# Mutating a nanobody against a serine aminopeptidase S33 domain protein

The target is a serine aminopeptidase S33 domain-containing protein from Alphaproteobacteria, possibly just one domain of it: MISFYFGSTDRRLFGAYHPAQGGGGNRAVLLCYPWGFEYANAHRSMVRLANLLSQAGYHALRFDYYGTGDSAGEDRDADLSGAREDIARAIGELRELSGVETVSIIGLRLGAALAVMTTRDMPSMVDRLVLWDPVIDGVRYMEELYDLDDSLNIPGVGSAGVFSVEDGGGREVMGLPLTARVASEISGVKLTTTLSGLPNETLVIVTCASSGQKGLKAYVDGTNGQSTFERIEDHAAWHEDWPDNAGVIPVSVLNRILSWMR

The starting binder is a nanobody of 122 residues, numbered sequentially along the chain: QVQLAESGGGLVQAGGSLRLSCAASGRTSGNLVMGWFRQAPGKERDFVAGIITWNGKTYYADSVKGRFTITRDNYKNTLYLQMDSLKPEDTAVYYCKGVRLDPRTGKPEPVWGQGTLVTVSS

Co-folded model of the target and the binder:
């Protein structure tokens, strides 16, 4: 694994490149992380998946969106339009690192929605899509985040105290400044609509119930086998794990992704 | 299962200091937020301090800002509350709280400790 920075001077992004092993090298995959606290919780699973993909002959790239992780910017600078630009730049970087012309994308949660949006802007640059426990309905996702934050009962974090963040309103959600603009962008996510009509072969994996799955499944089933929707009994990668460390990484999900991408 | 156990309470003179500990046993990596609450006699349980585990951001009630410090030791899996410049109005039972997501429903699941008594004499 090789850590490096890419992007422009004003928008420097952290990348972690996992070169293909074992004589593969004609295939590349970009991993798109979820947002906020889900990013932190999913990190171990995403690293494991990148390593497994590298061992299976894929050039794999992980990266941090602007204003997140080790990338430049502050948390208040992060937004979805910027994250889409960051994905497009990461595609270009992975093509340059690997020499592969088209890349597959694996996105988790909101990262899946961002991957589909970016693919719609540049479908010929993307080979296949894996949508892993995707955020399907942005309004319901926002409700989920607010319900979680409200349950914390911490003044200045929950709904009990609406406060202004320096970038123009909104509220802090799980320690992340969720500006009015970012909240509007998230609420506009309609995954099935955005995916509709894309030519890219797609795998959808779900591990737990989420709003909008019936509609997404119906769309995927209507593709006559071009795309696949699967429910897998395994741990939700973006949740903190329960008492058994054996359940921290969703091995069945990782194995299915690997087998599907062969 | 996560279990929380507070310690470090006791009697202290005004102006003194105490450090409370909250030891978490079982699965502690599951807490999204940890914090301290207190309940004075005849009063409701009030927020004191909190920490968001994924990014380390801390929050304090106005009544304790500058006097109390919340910290977390990942190695010992322990939450601390350093209480300095104690006042009689800080007298209360102090409770540790953790919140995690239920992996099946995505709903928050709070866990509370049993409480430790702090008495500040004038």
């Amino acid at each position: 694994m090789i850590s490096f920075y890419f992007g422009s001077t004003d928008r420097r992004l952290f990348g972690a490149y996992h070169p293909a092993q074992g004589g593969g090298g004609n295939r590349a995959v970009l991993l798109c992380y979820p947002w906020g606290f889900e990013y932190a919780n999913a990190h171990r699973s995403m690293v494991r998946l990148a390593n497994l993909l590298s061992q299976a002959g894929y050039h794999a790239l992980r990266f941090d969106y602007y204003g997140t992780g080790d990338s430049a910017g502050e948390d208040r600078d992060a937004d979805l339009s910027g994250a889409r630009e960051d994905i497009a730049r990461a595609i270009g970087e992975l093509r340059e690192l690997s020499g592969v012309e088209t890349v597959s994308i694996i996105g988790l949660r909101l990262g899946a929605a961002l991957a589909v949006m970016t693919t719609r802007d540049m479908p010929s640059m993307v080979d296949r899509l894996v949508l892993w426990d995707p955020v399907i309905d942005g309004v319901r996702y926002m409700e989920e985040l607010y319900d979680l934050d409200d349950s914390l009962n911490i003044p200045g974090v929950g709904s009990a105290g609406v406060f202004s963040v320096e970038d123009g309103g909104g509220r802090e959600v799980m320690g992340l400044p969720l500006t009015a603009r970012v909240a509007s962008e998230i609420s506009g996510v309609k995954l099935t609509t955005t995916l509709s009509g894309l030519p890219n072969e797609t795998l959808v994996i779900v591990t737990c119930a989420s709003s909008g799955q019936k509609g997404l499944k119906a769309y995927v089933d209507g593709t006559n086998g071009q795309s696949t929707f699967e429910r897998i009994e395994d741990h939700a990668a973006w949740h903190e794990d329960w008492p058994d460390n054996a359940g921290v990484i969703p091995v069945s999900v990782l194995n299915r992704i690997l087998s599907w991408m062969r | 299962q996560v279990q929380l156990a507070e310690s470090g309470g006791g009697l202290v003179q005004a102006g003194g200091s105490l450090r409370l500990s909250c030891a978490a046993s079982g699965r502690t990596s599951g807490n999204l937020v940890m914090g301290w609450f207190r309940q004075a006699p005849g009063k409701e349980r009030d927020f004191v301090a909190g920490i968001i585990t994924w990014n380390g951001k801390t929050y304090y009630a106005d009544s304790v800002k500058g006097r109390f410090t919340i910290t977390r030791d990942n190695y010992k899996n322990t939450l601390y509350l350093q209480m300095d410049s104690l006042k009689p109005e800080d007298t209360a039972v102090y409770y540790c709280k953790g919140v995690r997501l239920d992996p099946r429903t995505g709903k928050p699941e709070p866990v509370w400790g049993q409480g430790t008594l702090v008495t500040v004499s004038s």

All structures and effects described here are predictions, untested by experiment.

The site combines helices and loops. Binder L32, V33, V99 and P108 cover a largely nonpolar patch formed by target F37, L148, S151, L152 and M174. In CDR2, W54 lies against target G36, F37, A40 and L176 and hydrogen-bonds to the M174 backbone, while K57 and Y59 engage target E172. Each mutant is made from, and compared with, the best design so far, called the reference.

## 1. I52L and T105S

Predicted affinity is higher, and this mutant becomes the reference. In CDR2, L52 packs against target M174 just as isoleucine did, while CDR3 position 105 has no stable contact either way. Binder K97 loses its hydrogen bond to the target L152 backbone. Leucine may fit the methionine better, but the contacts do not explain the gain, and neither mutation can be credited alone.

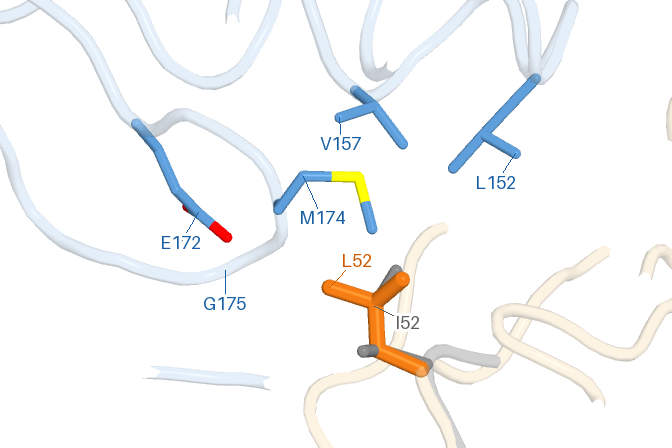
I52L, with the old side chain in gray, the new in orange, and target L152, V157, E172, M174 and G175 in blue. Only one of the repeated predictions is pictured each time, with dashes for its possible hydrogen bonds; the description keeps to bonds found in a majority of the models.

## 2. T28G

This CDR1 mutation lowers predicted affinity and is dropped. Neither residue holds onto the target, yet nearby binder L32 loses contact with target M174. Glycine allows more backbone conformations, so it may loosen the loop.

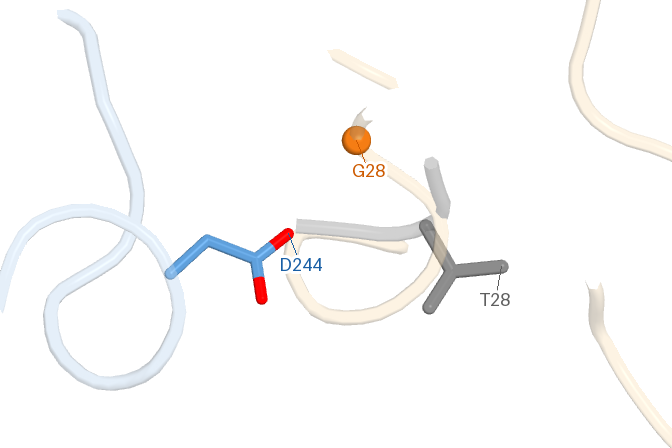
T28G near target D244, with the old binder superimposed on the new pose.

## 3. V33L

Predicted affinity is about the same, so the reference stays. The longer CDR1 side chain keeps target L152 and reaches I154. Elsewhere, binder T28 meets target W242, and binder G30 and T53 hydrogen-bond to target E240. Extra contacts do not necessarily add up to a better design.

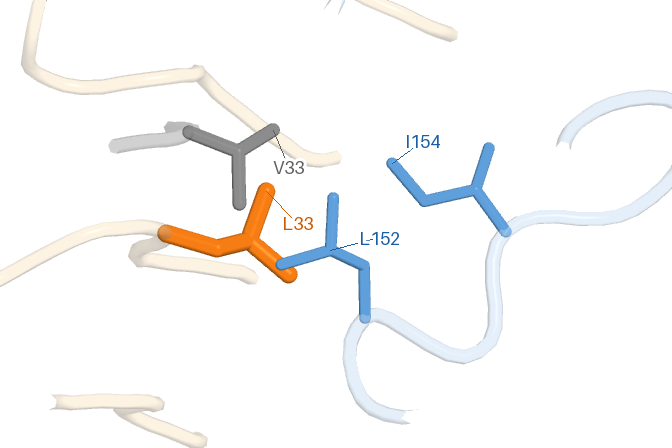
V33L beside target L152 and I154.

## 4. V33L, R104N, G106T and P110E

Together these raise predicted affinity, and all four enter the reference. L33 again spans target L152 and I154. In CDR3, G106 only grazed target H239, whereas T106 hydrogen-bonds to E144 and packs against it and W238. N104 and E110, at previously unengaged positions, brush target C208/A209 and S151, respectively.

The pose also shifts, bringing binder M34, R72 and N77 onto target W242. Since V33L alone was neutral, the CDR3 mutations probably matter. A hydroxyl suits the E144 carboxylate, but the contribution of T106 is not isolated.

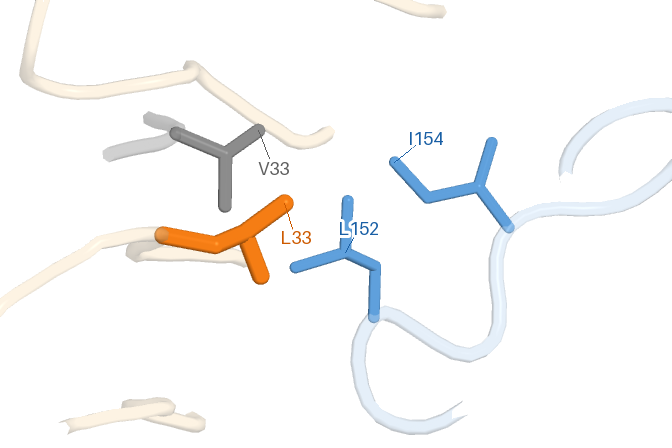
V33L in the combined mutant, with target L152 and I154.

## 5. S29N and T106H

Predicted affinity hardly moves, and the reference is retained. In CDR1, N29 rests on target D241, which serine only skimmed. H106 gives up target E144 and W238, instead packing against C208 and H239 and hydrogen-bonding to the latter. One polar contact may be standing in for another.

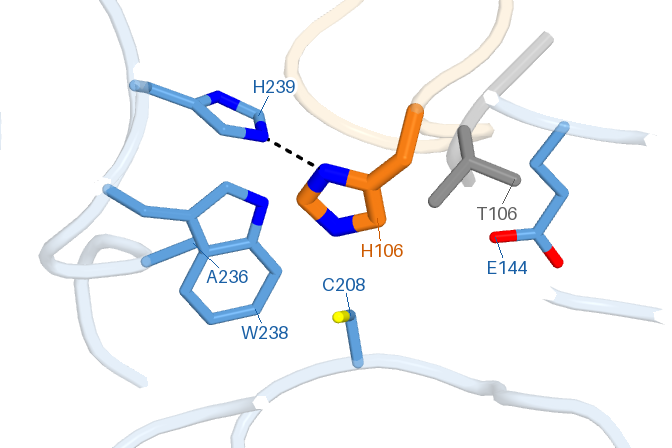
T106H with target E144, C208, A236, W238 and H239.

## 6. R27T and T53Y

The pair gives lower predicted affinity and is set aside. CDR1 position 27 has no stable contact in either design. In CDR2, Y53 keeps the threonine's contact with target E240 and adds W242, so lost contacts are not the explanation. Removing a positive charge near the acidic target loop carrying E240, D241 and D244 could be costly, as could accommodating a bulky ring.

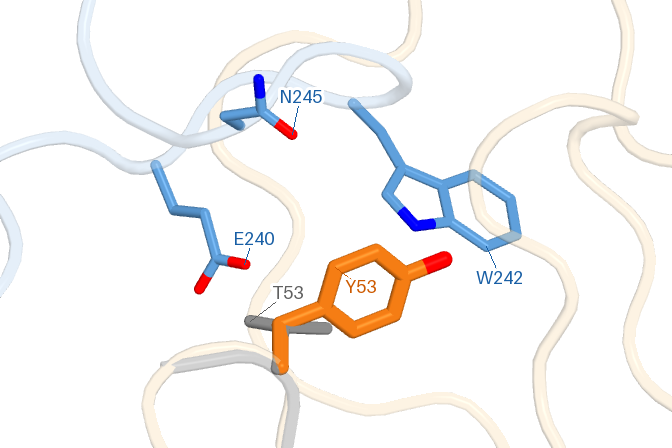
T53Y with target E240, W242 and N245.

## 7. W54Q, L101I, P103E and P108I

Predicted affinity is far lower, and the mutant is rejected. It cannot be placed reliably on the target, so only the old contacts are informative. W54 covered target F37, A40 and L176 and bonded to the M174 backbone. In CDR3, L101 lay against target L148 and H239, P108 against L148 and S151, and P103 lightly touched C208 and H239.

Glutamine cannot match tryptophan's broad nonpolar face, and removing two prolines may relax CDR3. Either could contribute.

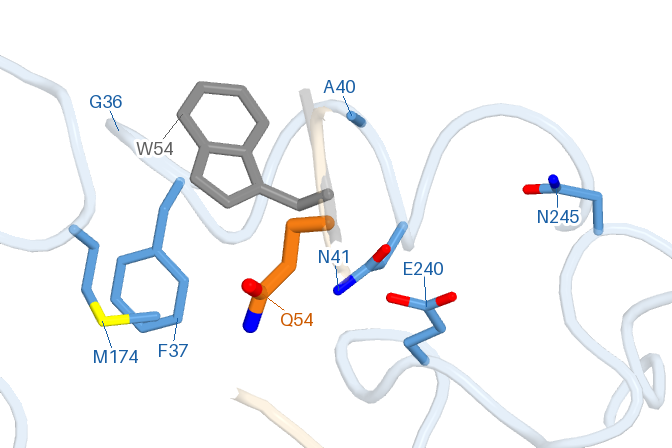
W54Q with target G36, F37, A40, N41, M174, E240 and N245.

## 8. T28G

On the current reference, this mutation makes predicted affinity much lower and is discarded. T28 only brushed target D241, and glycine makes no lasting contact. Binder L32, however, comes away from target F37, L148 and M174, while binder P103 gains H239. Both glycine mutants disturb L32, suggesting that T28 helps shape CDR1.

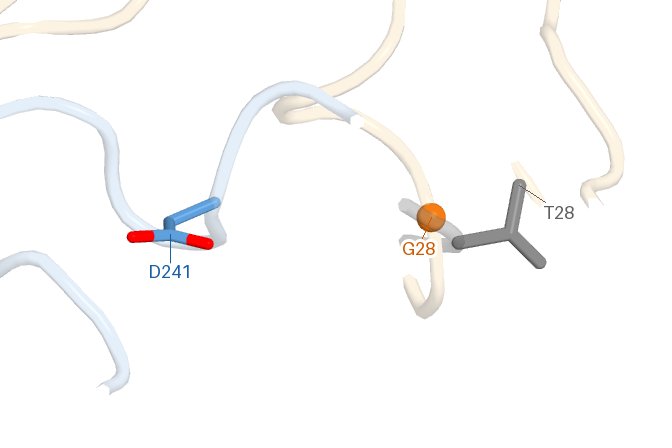
T28G near target D241.

## 9. R100K

Predicted affinity is essentially unchanged, as is the reference. This CDR3 swap preserves the positive charge, and neither side chain engages the target, which probably explains the tolerance.

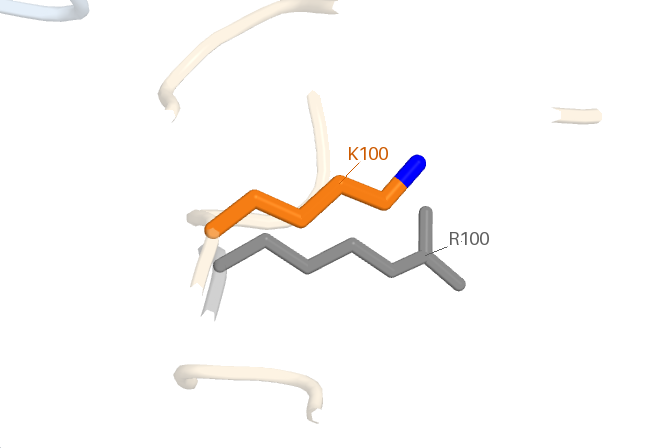
R100K, with no target residue close enough to show.

## 10. S29V and M34A

These CDR1 mutations leave predicted affinity roughly level and are not adopted. V29 loses the serine's faint contacts with target H239, E240 and D241, and A34 no longer reaches W242. Binder T28 gains target P243, and binder Y59 packs against target E172.

Binder L32 loses the same contacts as in mutant 8, this time without a net penalty. The new contacts may compensate, or that loss may be only part of glycine's cost.

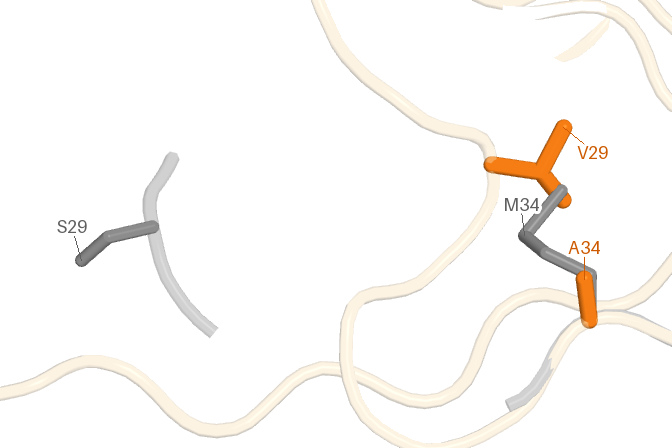
S29V and M34A, with the old binder superimposed on the new pose and no target residue close enough to show.

## 11. L33K and L101V

Predicted affinity falls, so neither mutation is kept. K33 retains target L152, trades I154 for M174 and hydrogen-bonds to the D149 backbone. The shorter V101 keeps target L148 but loses H239. Binder Y59 gains packing on target E172, while binder T106 loses its bond to E144. A charge among nonpolar side chains may cost more than its hydrogen bond returns, though the smaller valine could also be responsible.

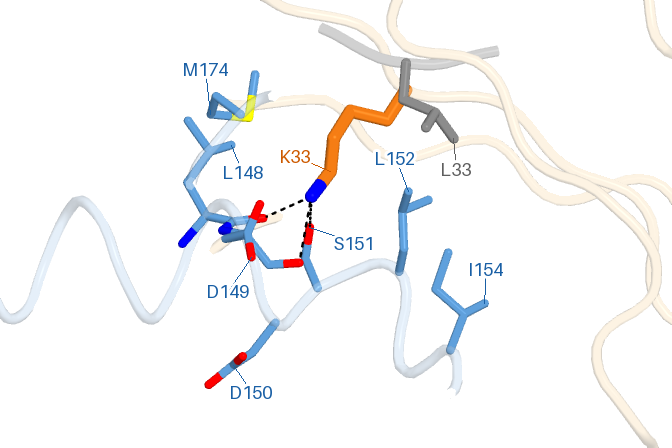
L33K with target L148, D149, D150, S151, L152, I154 and M174.

## 12. N31F

With this single CDR1 mutation, predicted affinity is far higher, giving a new reference. N31 grazed target E240 and W242, and F31 makes no stable target contact at all. The changes lie elsewhere: binder R27 forms a salt bridge with target E240, and binder L33 gains L148 and M174. Meanwhile, binder L32 releases target M174, and binder M34 and R72 leave W242. Phenylalanine seems to act indirectly, perhaps by reshaping CDR1 so that its neighbors fit better.

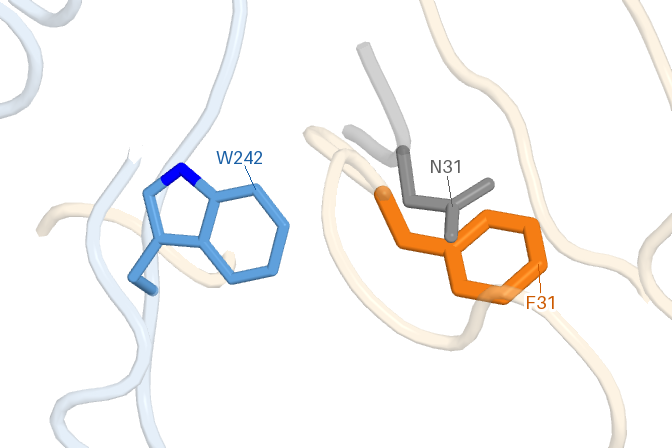
N31F near target W242.

## 13. L33N and T53N

The result is lower predicted affinity, and the reference stands. N33 keeps target L152 and M174 but loses L148. N53 skims target E240 and W242, where threonine had no stable contact. Binder R27 loses both its E240 salt bridge and its W242 packing, and the binder's framework F37 moves from target L152 to N153. As with lysine, a polar residue at position 33 may suit this patch poorly, although both mutants carry a second mutation.

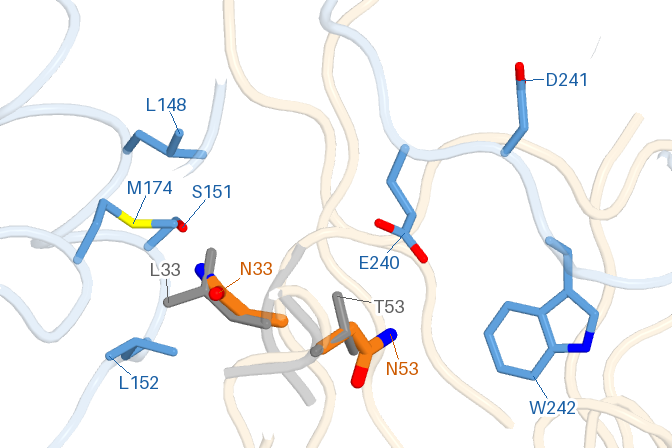
L33N and T53N with target L148, S151, L152, M174, E240, D241 and W242.

## 14. L32Y, G35D, Y59K and K97R

Predicted affinity drops sharply, and the set is abandoned. No dependable binding pose emerges. In the reference, CDR1 L32 packs against target F37 and L148, and G35 sits lightly against L152. CDR2 Y59 covers target I154 and hydrogen-bonds to E172, while CDR3 K97 bonds to the S151 backbone. Tyrosine may crowd the nonpolar patch, aspartate may bury a charge, and lysine lacks the ring of Y59, but these effects cannot be separated.

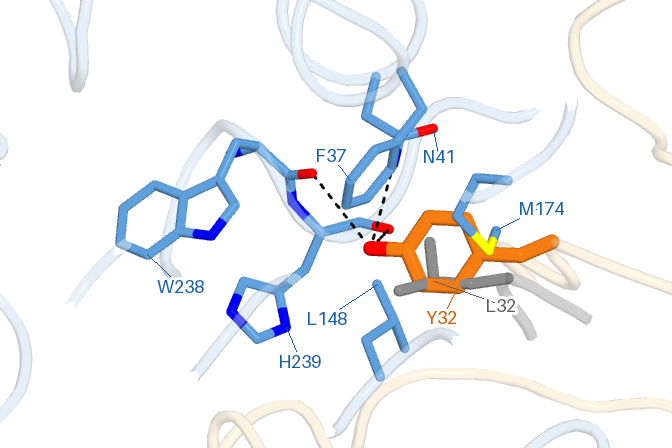
L32Y with target F37, N41, L148, M174, W238 and H239.

## 15. L52V

There is little change in predicted affinity, and leucine stays. In CDR2, V52 keeps target M174 and adds G175. Binder N55 and K57 also gain contacts with G175, while binder Y59 loses packing on target E172. Isoleucine, leucine and valine all reach M174, suggesting some latitude among aliphatic residues here.

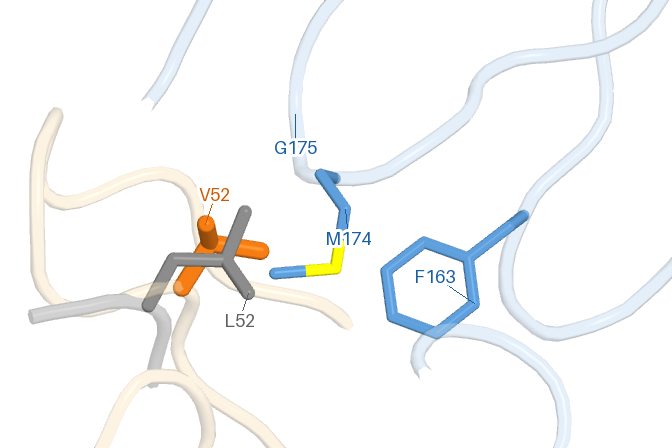
L52V with target F163, M174 and G175.

## What this target favors

The best design is mutant 12, which carries N31F, V33L, I52L, R104N, T105S, G106T and P110E and has far higher predicted affinity than the start: QVQLAESGGGLVQAGGSLRLSCAASGRTSGFLLMGWFRQAPGKERDFVAGILTWNGKTYYADSVKGRFTITRDNYKNTLYLQMDSLKPEDTAVYYCKGVRLDPNSTKPEEVWGQGTLVTVSS

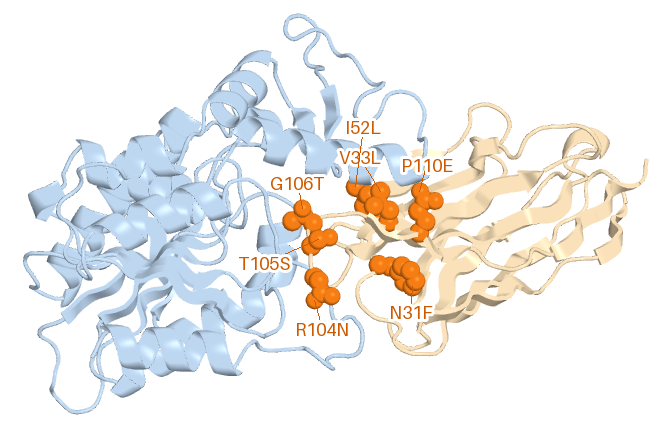
The final complex, with the target in pale blue, the binder in pale orange and the mutated side chains as orange spheres.

The predictions favor nonpolar coverage of target F37, L148, L152 and M174, supplied by binder L32, L33, L52, W54 and L101. The binder's framework F37 and F47 extend it over target L152, I154 and P155.

Around this core, the favored design gives each nearby glutamate a basic or hydroxyl partner: binder R27 for target E240, K57 and Y59 for E172, and T106 for E144. CDR3 adds hydrogen bonds from K97 to the target S151 backbone, N104 to the A209 backbone and S105 to H239. Many of these roles rest on modelled contacts rather than individual mutations.

The clearest single-residue preferences are in CDR1, for phenylalanine at 31 and against glycine at 28, although neither position grips the target. Positions 29, 34, 52, 100 and 106 tolerate the substitutions tried on the later references. The predictions argue against polar or charged residues at 33, and against replacing several contact residues at once, as in the mutants that removed W54 or L32 and Y59.